Nanobody design against a mitochondrial inner membrane protease subunit

The target is a mitochondrial inner membrane protease subunit from Tylenchoidea.

Target sequence: MQKSKIFLRRAIHATGIFCTCTAFFDLIGCPMSISGISMLPTLIPGDVVWISKIFSKPATGDIFVFTAPPDPTKNHIKRIVALEGDTARTKQGGRVLVPKNHIWVVSDNAKCPTVLDSRAYGPVNCGLIVGKATCLIWPPSRWSILKDRRNDEKAQIL

Starting nanobody, numbered sequentially along the chain: QVQLQESGGGLVQPGGSLRLSCAASGRIFSTYLLSWFRQAPGKEREFVATAKLSDGDTFYADSVQGRFTVSRDNAKNTVYLQMNSLKPEDTAVYYCAIQEGEDDDNGKFYWGQGTQVTVSS

The two are predicted to dock like this:
């Protein structure tokens, strides 16, 4: 009797800890390892970033993770360069007005022909957003806050 | 699972040439990117070059543009890095890497073991 009550209490505590940890990673933030070259030199493959799922309204210069528009089984990580109401340019030189509830994203490695971003697939619906990349947490030699970077390609917004 | 094996490193004089090989084993799809990185002692690993396996599009870091060339032998499932006009600052361990899905920024990424390149007189 006494042993079963102790076991049950410990099982309840372990379940509670597991549920709390699971909820934290689902609602607050999670780590993500970088495997692409699209954000070079800001992010190098093998880097681990912290993805915050609690963030204020998206702003230009922020780095966001979202479901890839061309293939919903994949994720992209890109920098916002235009918001709803702004005009942005495609690779072909066409102009696009960014719709309500959309963001226009560009890779930091913008000159690489193998990267895909809004210049190819258009504005990204905010409903696709997974979270905001806030800091580099691994490796320790690269620990840093991912801050807004001025980008000479801001003229592409026009 | 993909495994990568680099070879062809060695000692070379400034101005010399060297060709690195990266042999891939396992399942490789045309949608993959193969990249070269390097790491000098005490420095962070840096990007060197990439090649898109589907059409052979290439991209090079500014520090190697015009001196290094990536090529592929599809029959041998091997990618090469031809390094010309080598400088002492090119001294590093060179790694090949392959990314699953060229448009998946958090997909799987596989590193080779590395091969040493030393440029000195």
């Amino acid at each position: 009797m006494q042993k079963s009550k102790i076991f049950l209490r410990r099982a309840i505590h372990a379940t509670g800890i597991f549920c709390t940890c699971t909820a934290f990673f689902d609602l607050i933030g999670c780590p993500m390892s970088i495997s692409g070259i699209s954000m070079l030199p800001t992010l190098i493959p093998g880097d681990v970033v912290w993805i915050s799922k609690i963030f204020s309204k998206p702003a230009t210069g922020d780095i966001f993770v979202f479901t890839a528009p061309p293939d919903p089984t994949k994720n992209h990580i890109k920098r916002i360069v235009a918001l709803e109401g702004d005009t942005a340019r495609t690779k072909q030189g066409g102009r696009v007005l960014v719709p309500k509830n959309h963001i226009w994203v560009v890779s930091d490695n913008a000159k690489c022909p193998t990267v895909l971003d809004s210049r190819a697939y258009g504005p990204v619906n905010c409903g696709l957003i997974v979270g905001k990349a806030t800091c580099l947490i691994w490796p320790p030699s690269r620990w840093s806050i991912l801050k807004d970077r001025r980008n000479d390609e801001k003229a592409q917004i026009l | 699972q993909v495994q990568l094996q680099e070879s062809g490193g060695g000692l070379v004089q400034p101005g010399g040439s060297l060709r690195l090989s990266c042999a891939a084993s396992g399942r490789i799809f045309s949608t993959y990117l193969l990249s070269w990185f390097r790491q000098a002692p005490g420095k962070e690993r840096e990007f060197v070059a990439t090649a898109k396996l589907s059409d052979g599009d290439t991209f090079y870091a500014d520090s190697v543009q015009g001196r290094f060339t990536v090529s592929r032998d599809n029959a041998k499932n091997t990618v090469y890095l031809q390094m010309n006009s080598l400088k002492p600052e090119d001294t590093a361990v060179y790694y090949c890497a392959i990314q699953e899905g060229e448009d998946d920024d958090n997909g799987k990424f596989y590193w080779g073991q590395g091969t040493q390149v030393t440029v000195s007189s």

All structures and binding outcomes described here are computed predictions, and none is a measurement.

The first step changes aspartate 105 to threonine and lysine 108 to proline in the binder's CDR3, and predicted affinity rises. Asp105 gives up a salt bridge to target Lys78 and hydrogen bonds to target Ser38 and the Ile77 backbone, but the loop rearranges and binder Asp104 takes them over. Thr105 settles against the target's hydrophobic Met32, Val65 and Ile77 while hydrogen bonding to Asn75, a setting that suits its methyl and hydroxyl groups. Binder Glu100 replaces Asp103 as the salt-bridge partner of target Lys74. Pro108, like the lysine, only grazes target Ser35, though it may stiffen the loop. The pair shares the credit and enters the baseline.

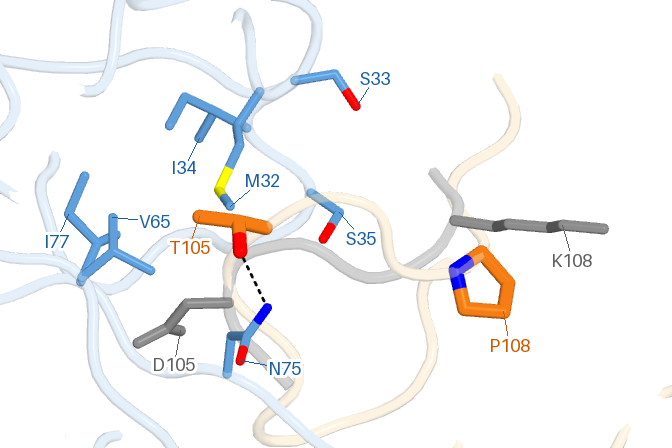
Aspartate 105 to threonine and lysine 108 to proline near target Met32, Ser35, Val65, Asn75 and Ile77, with the old binder overlaid on the new pose, old side chains gray, new ones orange and target residues blue. In every panel, a dashed line is a polar contact in that particular model; some don't hold up in repeat predictions, and the text doesn't count them.

Changing phenylalanine 109 to tryptophan, also in CDR3, is computed to be unfavorable. The larger ring keeps the contacts with target Ser35 and Pro45 and reaches Ile37, but binder Glu100 stops resting against target Lys74. The extra bulk may displace the loop, and Phe109 stays.

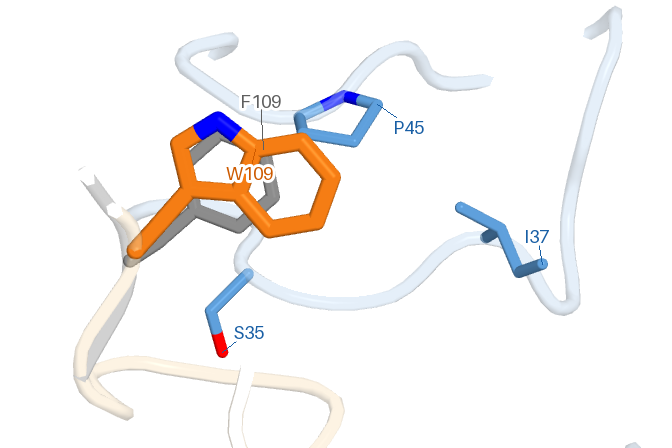
Phenylalanine 109 to tryptophan, with target Ser35, Ile37 and Pro45.

The next step combines phenylalanine 59 to asparagine in CDR2 with aspartate 103 to serine in CDR3, and the model scores it below the baseline. Phe59 lies across target Lys111, Cys112 and Pro113. Asparagine still meets the last two but trades the packing against Lys111 for a hydrogen bond to its backbone. Ser103 retains the aspartate's contacts with target Ser35, Lys74 and Asn75. Either the lost ring or the lost negative charge beside Lys74 could be responsible, and neither substitution is kept.

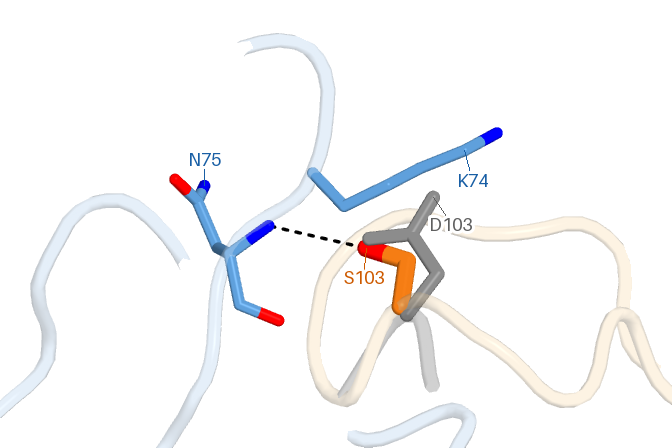
Aspartate 103 to serine, with target Lys74 and Asn75.

With threonine 105 to arginine, predicted affinity falls sharply. Arginine still touches target Met32 and Asn75, but loses the contacts with Val65 and Ile77 and the hydrogen bond to Asn75. Next door, binder Asn106 lets go of target Met32 and its backbone pairing with Ser33. A long, charged side chain appears to fit this largely nonpolar site poorly, disturbing its neighbor as well. Thr105 remains.

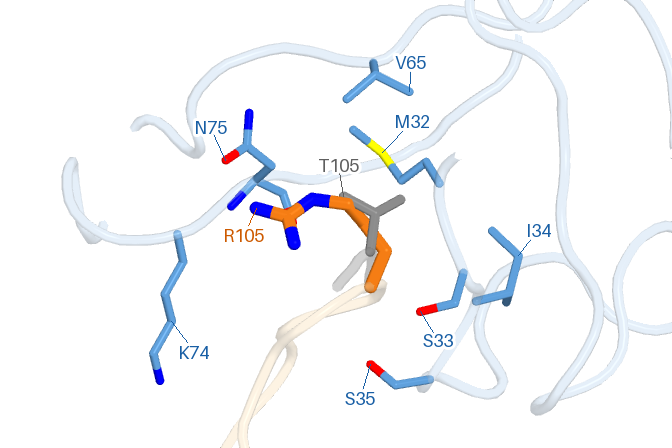
Threonine 105 to arginine, with target Met32, Ser33, Val65 and Asn75.

Phenylalanine 59 to leucine, made alone, also lowers predicted affinity. Leucine touches the same target residues, Lys111, Cys112 and Pro113. Elsewhere, binder Lys52 gains contact with target Thr114 and binder Phe37 loses target Leu40. A flat aromatic face probably covers the proline and its neighbors better than a smaller, branched side chain, so hydrophobicity alone seems insufficient. The baseline keeps Phe59.

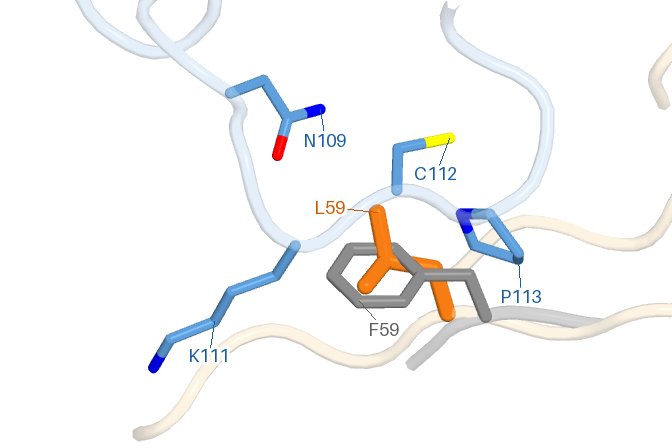
Phenylalanine 59 to leucine, with target Lys111, Cys112 and Pro113.

Threonine 50 to tryptophan in CDR2, paired with glycine 107 to histidine in CDR3, is computed to be strongly unfavorable. Trp50 keeps the threonine's contact with target Ile37 and adds Thr114. His107, however, lacks the hydrogen bond that the glycine backbone makes to target Ser35, and binder Glu100 loses its salt bridge to target Lys74. Both substitutions add considerable bulk, and either could push the surfaces out of alignment. Both are dropped.

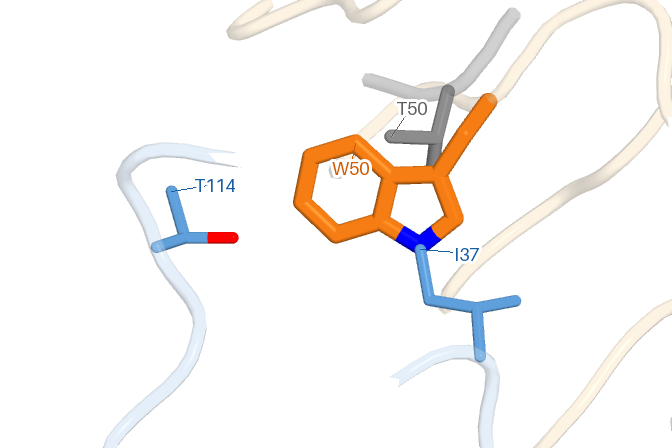
Threonine 50 to tryptophan, with target Ile37 and Thr114.

A design with glycine 101 to arginine and aspartate 104 to glutamine, both in CDR3, scores below the baseline in the prediction. Neither residue at 101 makes a lasting target contact. Asp104, by contrast, forms a salt bridge with target Lys78, hydrogen bonds to Ser38 and the backbones of Ser35, Gly36, Asn75 and Ile77, and sits against His76 and Ile77. Longer and uncharged, glutamine retains only the backbone bonds to Ser35. That loss is the likelier cause, and the pair is set aside.

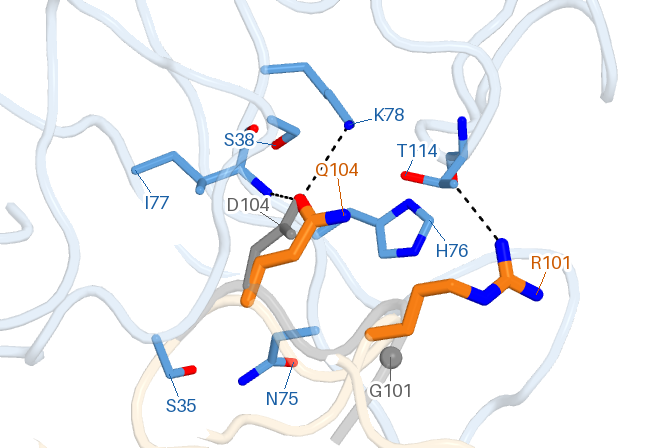
Aspartate 104 to glutamine and glycine 101 to arginine, with target Ser35, Ser38, Asn75, Ile77, Lys78 and Thr114.

Aspartate 57 to histidine in CDR2, together with aspartate 104 to valine, likewise reduces predicted affinity. His57 reaches target Cys112, where the aspartate had no stable partner. Valine cannot reproduce the polar network of Asp104 and instead lies against target Met32, Val65, Asn75 and Ile77. The whole pose shifts, breaking the salt bridge between binder framework Glu44 and target Arg142. The new contacts apparently fail to make up for the lost polar ones, and both aspartates stay.

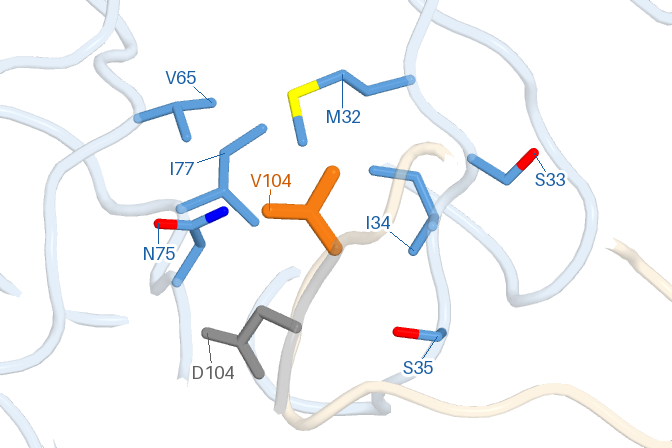
Aspartate 104 to valine, with target Met32, Val65, Asn75 and Ile77.

Phenylalanine 59 to aspartate with threonine 105 to leucine is computed to be unfavorable. Asp59 touches target Cys112 and Pro113 but no longer Lys111, despite their opposite charges. Leu105 keeps the threonine's hydrophobic partners and adds target Ile34, at the cost of the hydrogen bond to Asn75. Binder Asp103 also loses its bond to that residue's backbone. Since removing the ring at 59 is already unfavorable, leucine at 105 cannot be judged separately. The baseline is unchanged.

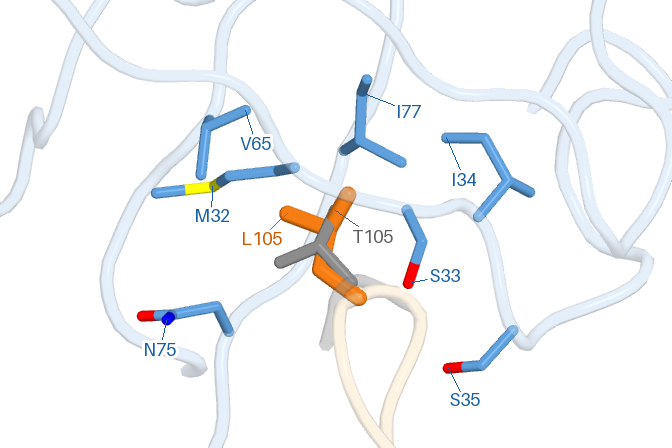
Threonine 105 to leucine, with target Met32, Ile34, Val65, Asn75 and Ile77.

Glutamate 102 to glutamine, in CDR3, raises predicted affinity. The residue keeps its backbone hydrogen bond to target His76 and its contact with Leu116, and gains a hydrogen bond to the backbone of Thr114. An amide can donate a hydrogen bond to a backbone carbonyl, which a carboxylate cannot, and removing a charge beside a leucine may also help. Gln102 joins the baseline.

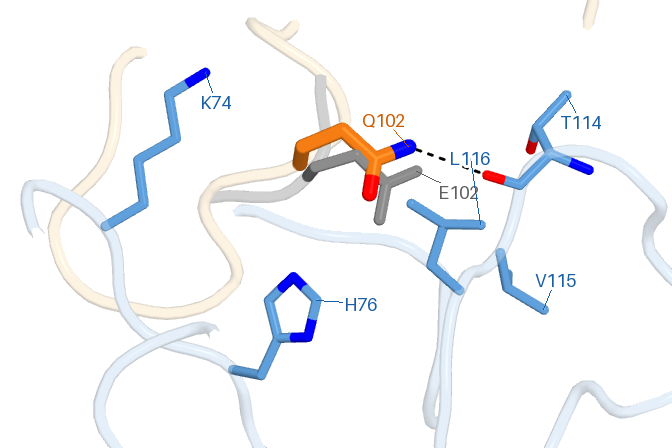
Glutamate 102 to glutamine, with target His76, Thr114 and Leu116.

When aspartate 103 to serine returns alongside proline 108 to valine, predicted affinity falls. This time Ser103 misses the hydrogen bond to the backbone of target Asn75, and Val108 drifts out of the proline's faint contact with target Ser35. Binder Gln102 loses target Thr114 and Leu116, and binder Thr105 loses target Val65. Such scattered losses suggest a less well-held loop, though either substitution could cause that. Neither is retained.

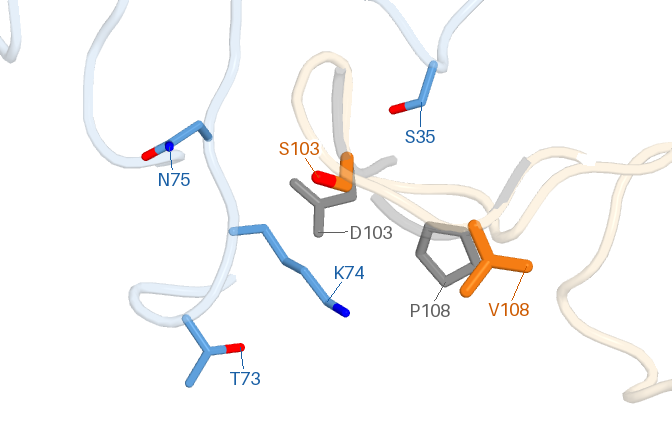
Aspartate 103 to serine and proline 108 to valine, with target Ser35, Lys74 and Asn75.

Changing the binder's own serine 35 to asparagine, in CDR1, leaves predicted affinity about the same. Both side chains merely brush target Ile37. Binder Phe37 and Gln99 gain contacts with that isoleucine, while binder Leu33 loses its own and the Glu100 salt bridge to target Lys74 disappears. The gains and losses may cancel, and the serine stays.

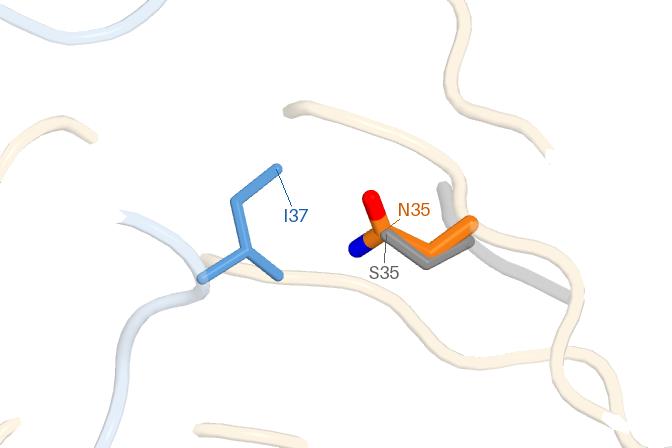
Binder serine 35 to asparagine, with target Ile37.

Asparagine 106 to alanine, in CDR3, is computed to be unfavorable. Asn106 rests against target Met32 and hydrogen bonds to both the side chain and backbone of Ser33. Alanine preserves only the backbone-to-backbone pairing with Ser33. The amide therefore seems to help fasten the loop to this target strand, and Asn106 is kept.

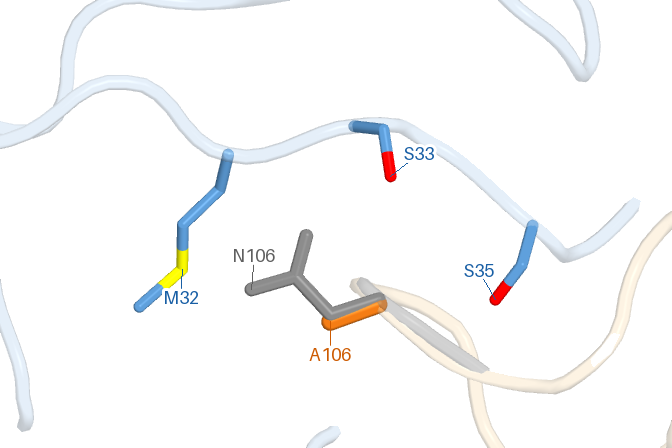
Asparagine 106 to alanine, with target Met32, Ser33 and Ser35.

Aspartate 104 to asparagine combined with phenylalanine 109 to arginine scores far below the baseline in the model. No reliable bound arrangement emerges, so the new contacts cannot be described. Chemically, asparagine removes the charge that pairs with target Lys78, while arginine puts a charge where a nonpolar ring meets target Pro45. Either could be damaging, and both are discarded.

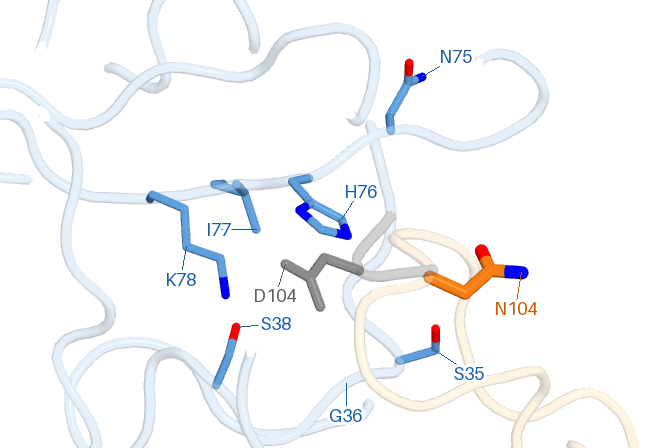
Aspartate 104 to asparagine, with target Ser35, Ser38, Ile77 and Lys78.

Glycine 101 to arginine, now paired with phenylalanine 109 to leucine, is computed to be favorable. With Asp104 in place, Arg101 lies against target Thr114, which the glycine does not reach, and binder Lys52 meets that threonine too. Leu109 keeps the phenylalanine's contacts with target Ser35 and Pro45 using a smaller hydrophobic side chain. The gain may come from covering Thr114, from an easier fit at 109, or from both. The pair is carried forward.

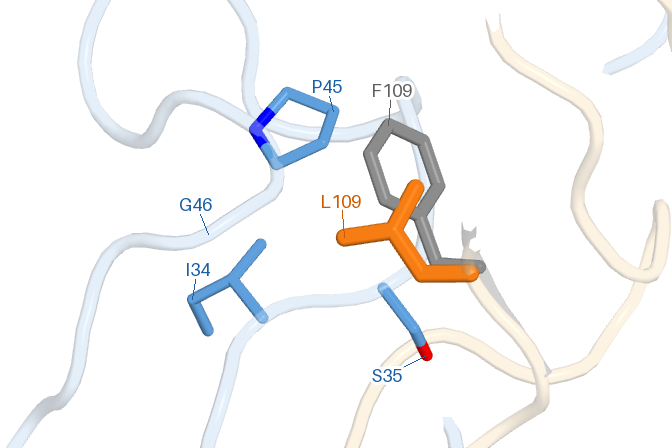
Phenylalanine 109 to leucine, with target Ile34, Ser35, Pro45 and Gly46.

Glycine 107 to glutamine causes a large fall in predicted affinity. As with histidine here, the backbone hydrogen bond to target Ser35 disappears. Binder Gln102 also loses its bond to target Thr114, and framework Trp111 leaves target Pro45. This single substitution suggests that the loop needs glycine's small size or backbone freedom to lie close to Ser35. Gly107 stays.

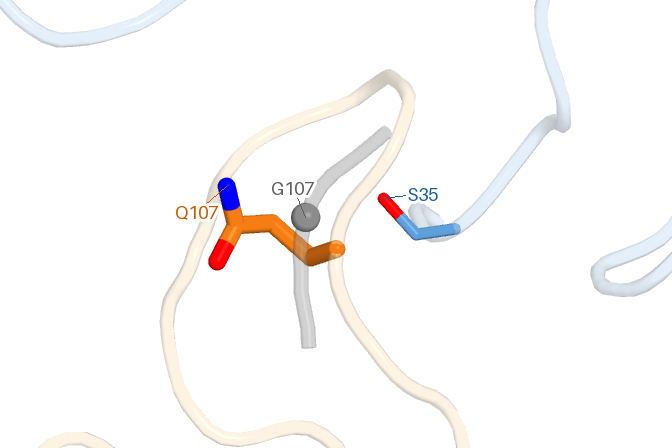
Glycine 107 to glutamine, with target Ser35.

The best design overall carries Arg101, Gln102, Thr105, Pro108 and Leu109. Its predicted affinity is far above that of the starting nanobody, and its interface is modelled with confidence.

Final sequence: QVQLQESGGGLVQPGGSLRLSCAASGRIFSTYLLSWFRQAPGKEREFVATAKLSDGDTFYADSVQGRFTVSRDNAKNTVYLQMNSLKPEDTAVYYCAIQERQDDTNGPLYWGQGTQVTVSS

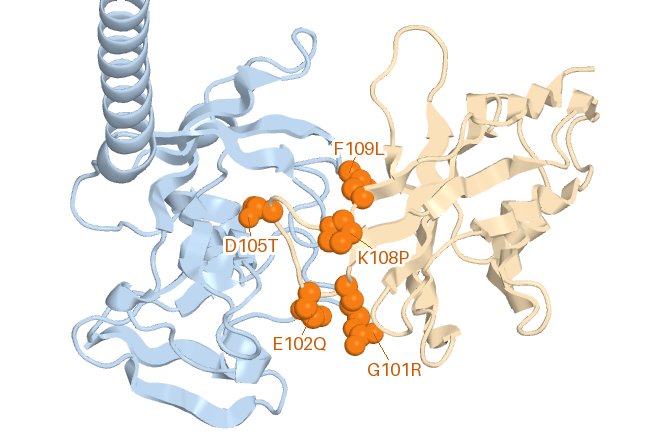
The final complex, with the target pale blue, the binder pale orange and side chains that differ from the start as orange spheres.

The predictions favor a CDR3 that hydrogen bonds closely to target Ser33, Ser35 and the stretch from Asn75 to Lys78. At its center they favor a short, acidic Asp104 facing target Lys78 and Ser38, although every replacement here comes with a second substitution. Around it, the binder does best with a neutral amide at 102 for the target Thr114 backbone, a compact threonine at 105 for target Met32, Val65 and Ile77, asparagine at 106 for target Ser33, and glycine at 107. Binder Glu100 and Asp103 supply negative charge beside target Lys74. Arg101, Pro108 and Leu109 are supported only as members of pairs.

Outside CDR3, the predictions favor aromatic Phe59 over target Lys111, Cys112 and Pro113. Binder Leu33 and Thr50 cover target Ile37, while the untested framework residues Phe37, Phe47 and Trp111 cover target Leu40 and Pro45, and Glu44 pairs with target Arg142. The predictions argue against removing the charge at 104, the amide at 106 or the ring at 59, and against arginine at 105, tryptophan at 109 or a bulky side chain at 107. Added bulk or extra contacts are not expected to help when they disturb the loop's polar network.